An arginine on one of the target's helices sat among the aromatic rings of a designed protein, with a tyrosine and a pair of phenylalanines gathered around it. The target was a glutathione transferase from Panaeolus cyanescens, and the rings belonged to a helical minibinder of 92 residues. Nothing here was measured at the bench: the structures and the verdicts on binding are all predictions.

Target sequence: MVLKLYGSLTAAVMRVYCILLEKNVPFELIPVDLRKGENRTPEYLAKQPFGQIPCIDDDGFVLFESRAICHYIATKYAHQGPDLIPQDLEKNALYQQWASVEAFQFETKAVGVVTEAFYKPVFWGQEKNQTLYDEHLDKLGKTLDVYETVLSKQKYLVGDELTMVDLNHLPYAMLLGARGGTNIMQDESRPNVVRWFNELSSRDSWKAVLAKLAEQQQ

Starting binder: SSFLDGSTLTPAEKEELARQLYDLLRNFYDDDRLSRMTDEQRREFIRNYYDRLRDANPGLSPIDAASVIAEFFGLDPDDPDDESFLRELMRR

Predicted complex (target, then binder):
């Protein structure tokens, strides 16, 4: 009996795919054709009421929101692969703090950068707004300055042990370079951010995500 | 039957035009935004690809372009809202 991951290898789906690989969880990727609106059919909306990807079906337990899915997987399979969720009260609180920072201080700005550089001109046929692009990039830089200070004192965002919040950055951190027209994640004025991102992206799980993505693009 | 039955494209021509649309919509792994679009944003997205298809194929008739777009994006010409939208596209 195999966990079903519904979607295609978009940023949010890659986040879940990465955690499944980190935890050595067998799963099946079930394509959802966004182009044809399969995400808006009554059948799919019964699983994910916002019409978005991903969602999972784990032996009848249906769950959506990629970060919630990652938390579920890391909890259910806590005894295999790396421990990704701290159990100590204060470490768990810091983990939750950094989960909010990742979602609302990092990804929102990264999405803004990629939106102006790529989604608007490529998907929507709209002109890039250079002023908005520069504003998003400046705000992202300020967020990364906070990361740099923290990472100068500890190996990962929550402490010296990897947690899921570190890994959750990978899809949009990669897309900033691949589609965002910026090397901000490799800016040597923030050497600890550079070290941190390079360590995360060198993990076998993430390399396998990228290999799967390259395979599907052929 | 629908108003798109007036399209004269062969299966091979449809395949070539669909291939052009796939090339324009490169890199599916980057399109989280597709799943988050409102209906209005999705229509604007589809308008863009209709325009691009016709720009790349100047002899392509509006009905032939609309037929390819409807199949590619899963629009149902028998659905009143999709029919209205497809007819809007053809007037561009």
């Amino acid at each position: 009996m195999v966990l079903k991951l519904y979607g295609s290898l978009t940023a949010a789906v890659m986040r879940v795919y990465c955690i499944l690989l980190e935890k050595n969880v067998p799963f099946e990727l079930i394509p959802v054709d966004l182009r044809k609106g399969e995400n808006r059919t009554p059948e799919y909306l019964a699983k994910q009421p916002f019409g978005q990807i991903p969602c999972i079906d784990d032996d009848g337990f249906v769950l959506f929101e990629s970060r919630a899915i990652c938390h579920y997987i890391a909890t259910k399979y806590a005894h295999q692969g790396p421990d990704l969720i701290p159990q100590d009260l204060e470490k768990n609180a810091l983990y939750q703090q950094w989960a909010s920072v990742e979602a609302f201080q990092f990804e929102t700005k990264a999405v803004g950068v990629v939106t102006e550089a790529f989604y608007k001109p490529v998907f929507w046929g709209q002109e890039k707004n250079q002023t908005l692009y520069d504003e998003h990039l400046d705000k992202l830089g300020k967020t990364l300055d906070v990361y740099e200070t923290v990472l100068s004192k500890q190996k990962y965002l929550v402490g010296d042990e990897l947690t899921m919040v570190d890994l959750n950055h990978l899809p949009y951190a990669m897309l900033l370079g691949a589609r965002g027209g910026t090397n901000i994640m490799q800016d040597e004025s923030r050497p600890n951010v550079v070290r941190w991102f390079n360590e995360l992206s060198s993990r076998d799980s993430w390399k396998a995500v990228l290999a799967k993505l390259a395979e599907q693009q052929q | 039957s629908s108003f798109l039955d007036g399209s004269t494209l062969t299966p091979a021509e449809k395949e070539e035009l669909a291939r052009q649309l796939y090339d324009l919509l490169r890199n599916f792994y980057d399109d989280d935004r597709l799943s988050r679009m409102t209906d209005e944003q999705r229509r604007e997205f589809i308008r863009n690809y209709y325009d691009r298809l016709r720009d790349a194929n100047p002899g392509l008739s509006p009905i032939d372009a609309a037929s390819v777009i409807a199949e590619f994006f899963g629009l149902d010409p028998d659905d009143p809202d999709d029919e209205s939208f497809l007819r809007e596209l053809m007037r561009r």

That arginine was the target's Arg35, and the rings were the binder's Tyr22, Phe72 and Phe73. The binder's second helix lay against the target's Thr10, Leu34 and Gln52, while its third reached Arg40 and the aromatic pair Phe123 and Trp124. Each step below applied one or two mutations to the incumbent, the best design up to that point.

In the first step, the binder was altered by D30Q, and its predicted grip on the target stayed about as it was. Asp30, in the loop before the binder's second helix, had formed a salt bridge with the target's Arg179. Glutamine has no charge to offer an arginine, and it instead rested against the target's Ser8 and hydrogen-bonded to it. One polar contact seems to have paid for the other, and the starting design remained the incumbent.

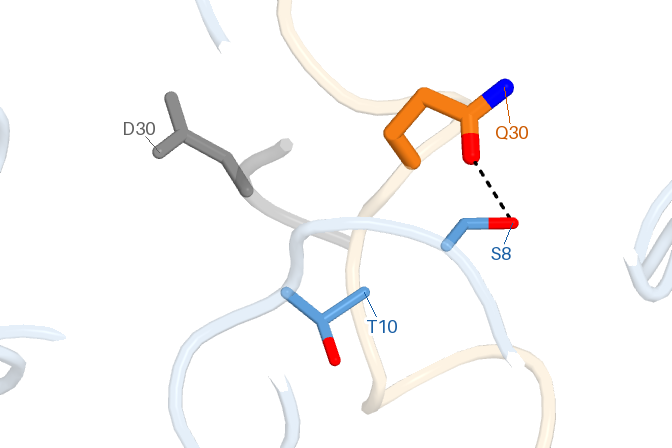
D30Q, with the old binder laid onto the new pose, showing the old side chain in gray, the new one in orange and the target's Ser8 and Thr10 in blue. Dashes in these pictures mark polar contacts in a single prediction; the description keeps to bonds found in a majority of the models.

By the model's reckoning, the R26Y/N27W variant was a weaker binder than the incumbent. In that same binder loop, Arg26 had made no lasting contact, while Asn27 had leaned on the target's Arg179 and hydrogen-bonded to its Gln217. The variant could not be placed reliably on the target, leaving no new contacts to read. Two bulky rings may have been more than the loop could accommodate, but neither can be singled out. Both were dropped.

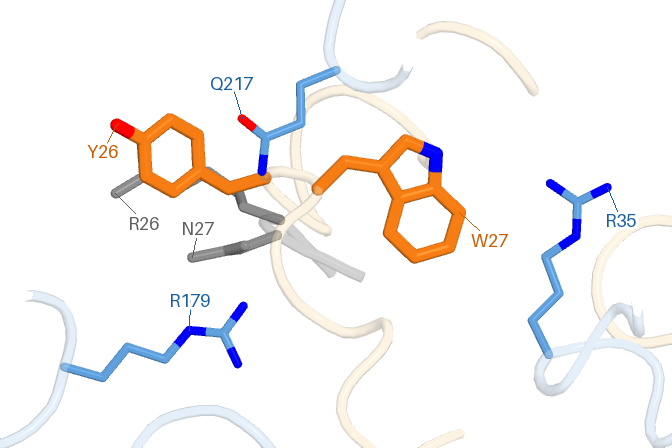
R26Y/N27W, shown with the target's Arg35, Arg179 and Gln217.

Carrying L34E/S35H, the binder was expected to attach less firmly. In its second helix, Leu34 had touched the target's own Leu34, and Ser35 had fitted against that leucine and the target's Gln52. Again the modelled placement was too uncertain to interpret. A charge beside a greasy side chain is often costly, as is a ring in a space sized for serine, and either could have been responsible. The incumbent stood.

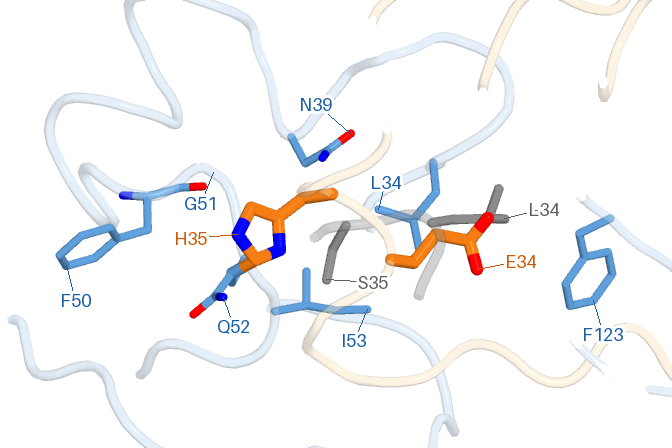
L34E/S35H among target residues including Leu34, Gln52 and Ile53.

As I read the prediction, E44Q/N48H was a gain for binding. In the binder's third helix, Glu44 had lacked a regular partner, and Asn48 had only grazed the target's Phe123, Trp124 and Gly125. Now Gln44 lay against Trp124 and hydrogen-bonded to its backbone, His48 settled onto Trp124 and Gly125, and the binder's Gln41 also reached the tryptophan. A neutral amide and a flat ring plausibly suit this aromatic patch better than an acid and a short amide. The pair shared the credit and entered the incumbent together.

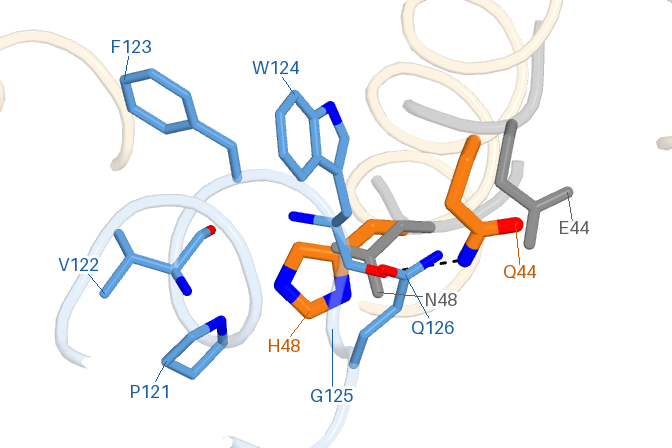
E44Q/N48H beside the target's stretch from Pro121 to Gln126, including Trp124.

Modelling Y29E/D30Q suggested better binding to the target. In the binder's loop, Tyr29 had held nothing consistently, and Asp30 by now only brushed the target's Thr10. Glu29 came to lie against the target's Arg35, a sensible neighbor for an acid. Gln30 bonded through its backbone to the target's Ser8, and also hydrogen-bonded to Asp33 and the backbone of Leu34 and Arg35. Elsewhere, the binder's Phe28 moved from the target's Val122 to Arg179, and its Asp32 and Gln41 let go of the target's Ala12 and Trp124, respectively.

An amide can donate a hydrogen bond to the target's Asp33, where another aspartate would be repelled. Still, D30Q alone had made little difference on the starting design, so the benefit could have come from Glu29, the pairing or the changed background. Both mutations were carried forward.

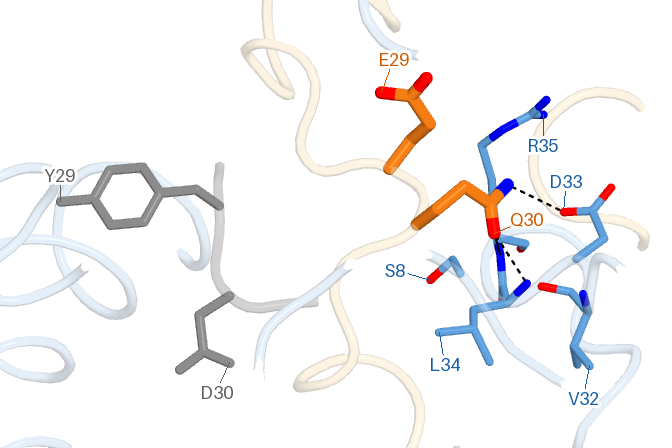
Y29E/D30Q, with the old binder laid onto the new pose, near the target's Ser8, Asp33, Leu34 and Arg35.

Were E71H/F73H adopted, the prediction ran, the target would be held far more weakly. In the binder's fourth helix, Glu71 had skimmed the target's Lys36 and Phe73 had pressed against Arg35. His71 made a backbone hydrogen bond to Lys36, and His73 bonded to the backbone of Arg35. Some contacts appeared elsewhere, but the binder's Gln30 lost the target's Ser8 and Asp33. The added hydrogen bonds apparently could not make up for those losses and the missing phenylalanine, and the pair was discarded.

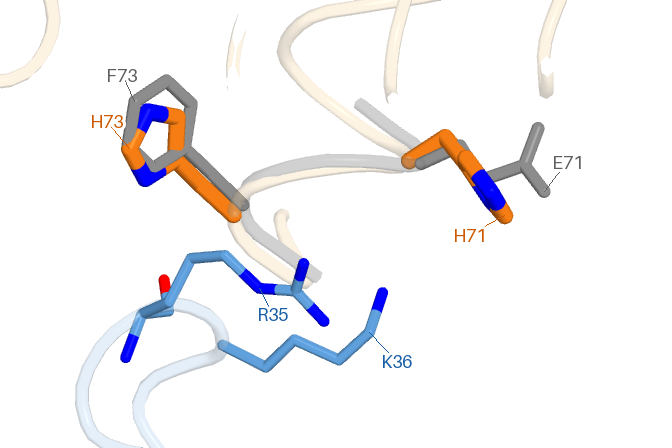
E71H/F73H next to the target's Arg35 and Lys36.

The binder was next altered by D39T, which greatly loosened its computed grip. Asp39, in its third helix, had formed a salt bridge with the target's Arg40, whereas the uncharged threonine found no stable partner. The binder's loop also rearranged, with Phe28 leaving the target's Phe118 and Arg179 for Arg35. The broken charge pair is the most direct explanation, and Asp39 stayed.

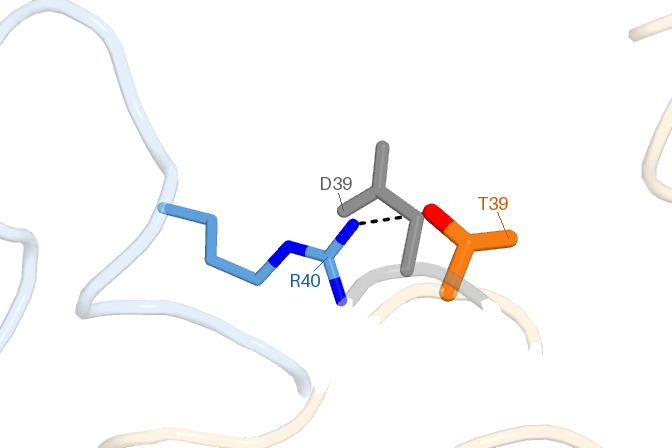
D39T and the target's Arg40.

The model rated the R26M/G74E variant a far weaker binder than the incumbent. Both positions lie in binder loops at the fringe of the interface, where Arg26 had just reached the target's Val122 and Gly74 its Lys36. Such faint contacts do not explain so large a drop, and the variant yielded no trustworthy arrangement to inspect. Neither mutation was kept.

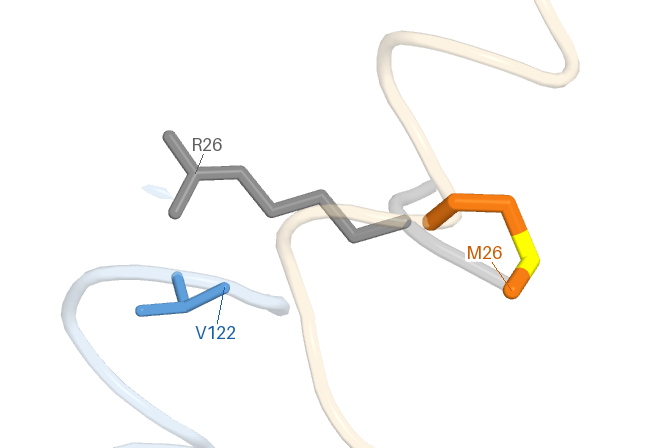
R26M near the target's Val122, with the variant laid onto the earlier design's pose.

With R26Q/G74D at the same two positions, the binder was predicted to attach much less firmly. Gln26 lost the arginine's light touch on the target's Val122, while Asp74 made fuller contact with Lys36 than glycine had. The binder's Asp31 and Gln44 gained hydrogen bonds, but its Glu29 came off the target's Arg35 and its Gln30 lost the bond to Ser8. This step and the previous one both removed an arginine and replaced a flexible glycine with an acid, so either charge or loop shape may have mattered. The incumbent was unchanged.

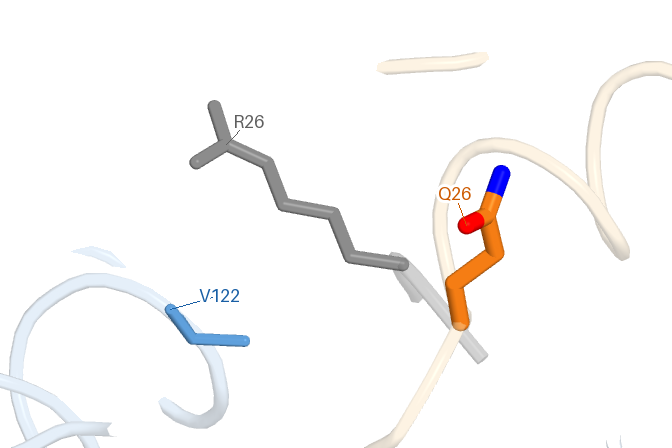
R26Q and the target's Val122.

To my eye, the calculation made M37F a win for binding. Met37, in the loop between the binder's second and third helices, had been only marginally in touch with the target's Arg40 and Trp124. Phe37 laid its ring against Trp124 and hydrogen-bonded to Arg40 through its backbone. A rigid aromatic side chain probably matches a tryptophan better than a flexible methionine does. The binder's Phe28 also moved much as it had with D39T, which suggests that this movement alone did not cause that earlier loss. Phe37 joined the incumbent.

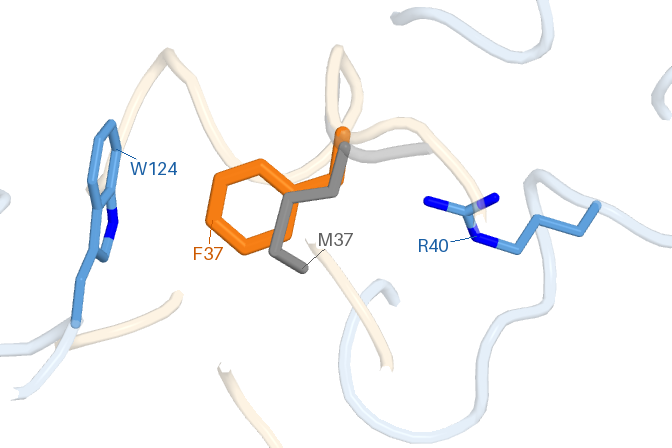
M37F with the target's Arg40 and Trp124.

Evaluating L34I pointed to better predicted binding. By this stage the binder's Leu34, in the second helix, made only glancing contact with the target's Leu34, Arg40 and Trp124. Isoleucine sat against the target's Leu34 and Phe123. The pose shifted too, returning the binder's Phe28 to the target's Phe118 and Arg179, and its Glu29 to Arg35. Isoleucine is as large and greasy as leucine but branches closer to the backbone, so shape was the likely advantage. This variant became the incumbent.

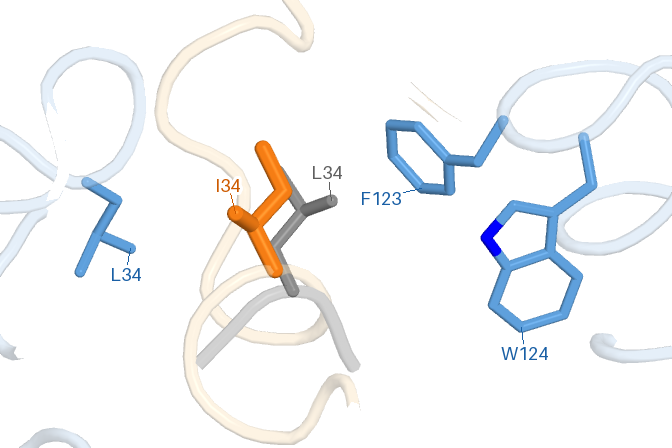
The binder's L34I with the target's Leu34, Phe123 and Trp124.

Adopting D32I would, by the model's account, have left the target far more loosely held. Asp32, in the binder's second helix, had nestled against the target's Thr10, Ala11 and Ile53, bonding through its backbone to Thr10 and also to the backbone of Ala12. Those alanines begin a target helix, where exposed backbone NH groups typically welcome a carboxylate. An isoleucine side chain cannot accept hydrogen bonds, which may be why it ended up against the target's Tyr119 instead. Asp32 was retained.

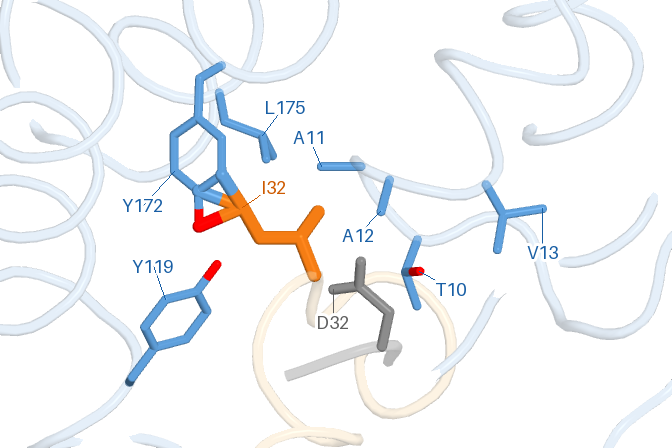
D32I among target residues including Thr10, Ala11, Ala12 and Tyr119.

Altering the binder by S35N slackened its predicted grip severely. Ser35, also in the second helix, had touched the target's Leu34 and Gln52 and hydrogen-bonded to the backbone of Ile53. Asparagine kept Gln52 and Ile53 but lost the leucine. The pose shifted, and the binder's Tyr22 parted from the target's Arg35. Histidine here had also been part of a losing variant, so the space may suit only a small side chain. Serine stayed.

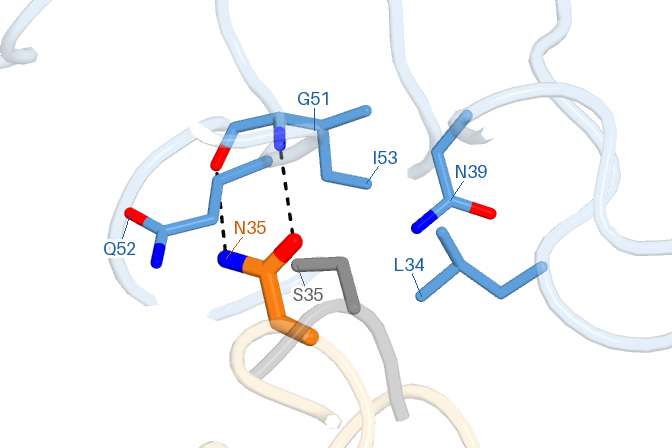
S35N with target residues including Leu34, Gln52 and Ile53.

In the model's estimation, the Y49F variant was about as good a binder as the incumbent. Tyr49, in the binder's third helix, had hydrogen-bonded to the backbone of the target's Val122. Without its hydroxyl, the ring rested on the neighboring Phe123. Trading a hydrogen bond for an aromatic contact seems to have come out roughly even, and the incumbent kept its tyrosine.

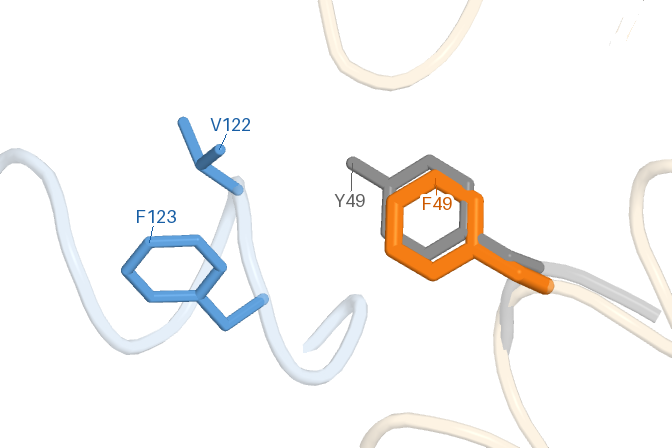
Y49F beside the target's Val122 and Phe123.

Bearing N27L/D39N, the binder was expected to hold on far less firmly. At binder loop position 27, leucine brushed the target's Gln217 just as asparagine had. In the third helix, Asn39 kept only a faint contact with the target's Arg40 in place of the salt bridge, and the binder's Tyr22 again lost Arg35. The two mutations cannot be separated, but asparagine is nearly aspartate's shape without its charge, so the result agrees with D39T in pointing to that charge. Neither was adopted.

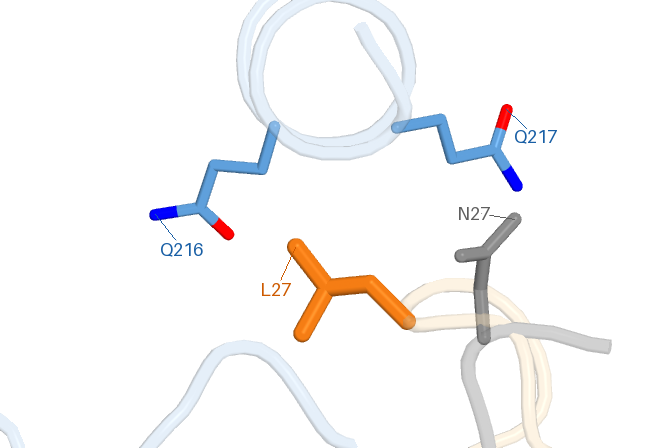
N27L near the target's Gln216 and Gln217.

The best design overall was therefore the incumbent left by the L34I step. It carried Y29E/D30Q/L34I/M37F/E44Q/N48H and was predicted to bind far better than the starting design, with a confidently modelled interface.

Final binder: SSFLDGSTLTPAEKEELARQLYDLLRNFEQDDRISRFTDEQRRQFIRHYYDRLRDANPGLSPIDAASVIAEFFGLDPDDPDDESFLRELMRR

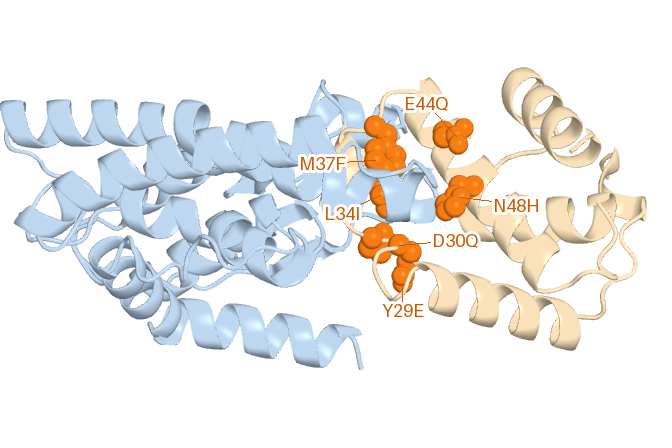
The whole final complex, with the target in pale blue, the binder in pale orange and the side chains that differ from the start as orange spheres.

Against this target, the predictions favored a closely fitted second helix on the binder: aspartate at 32 for the backbone around the target's Ala12, isoleucine at 34 for its Leu34 and Phe123, and a small serine at 35 beside its Gln52 and Ile53. They also favored a negative charge at binder position 39, opposite the target's Arg40. The patch around the target's Trp124 was best served by phenylalanine at 37 and the pair Gln44 and His48, while either tyrosine or phenylalanine would do at 49. Around the target's Arg35, the preferred binder kept Tyr22, Phe72 and Phe73 and added Glu29 together with Gln30.

The changes to avoid, by the same predictions, were removing the acid at binder position 32 or 39 and enlarging the serine at 35. With less certainty about which mutation mattered, so were large rings at 26 and 27, histidines at 71 and 73, and replacing Arg26 while putting an acid at 74.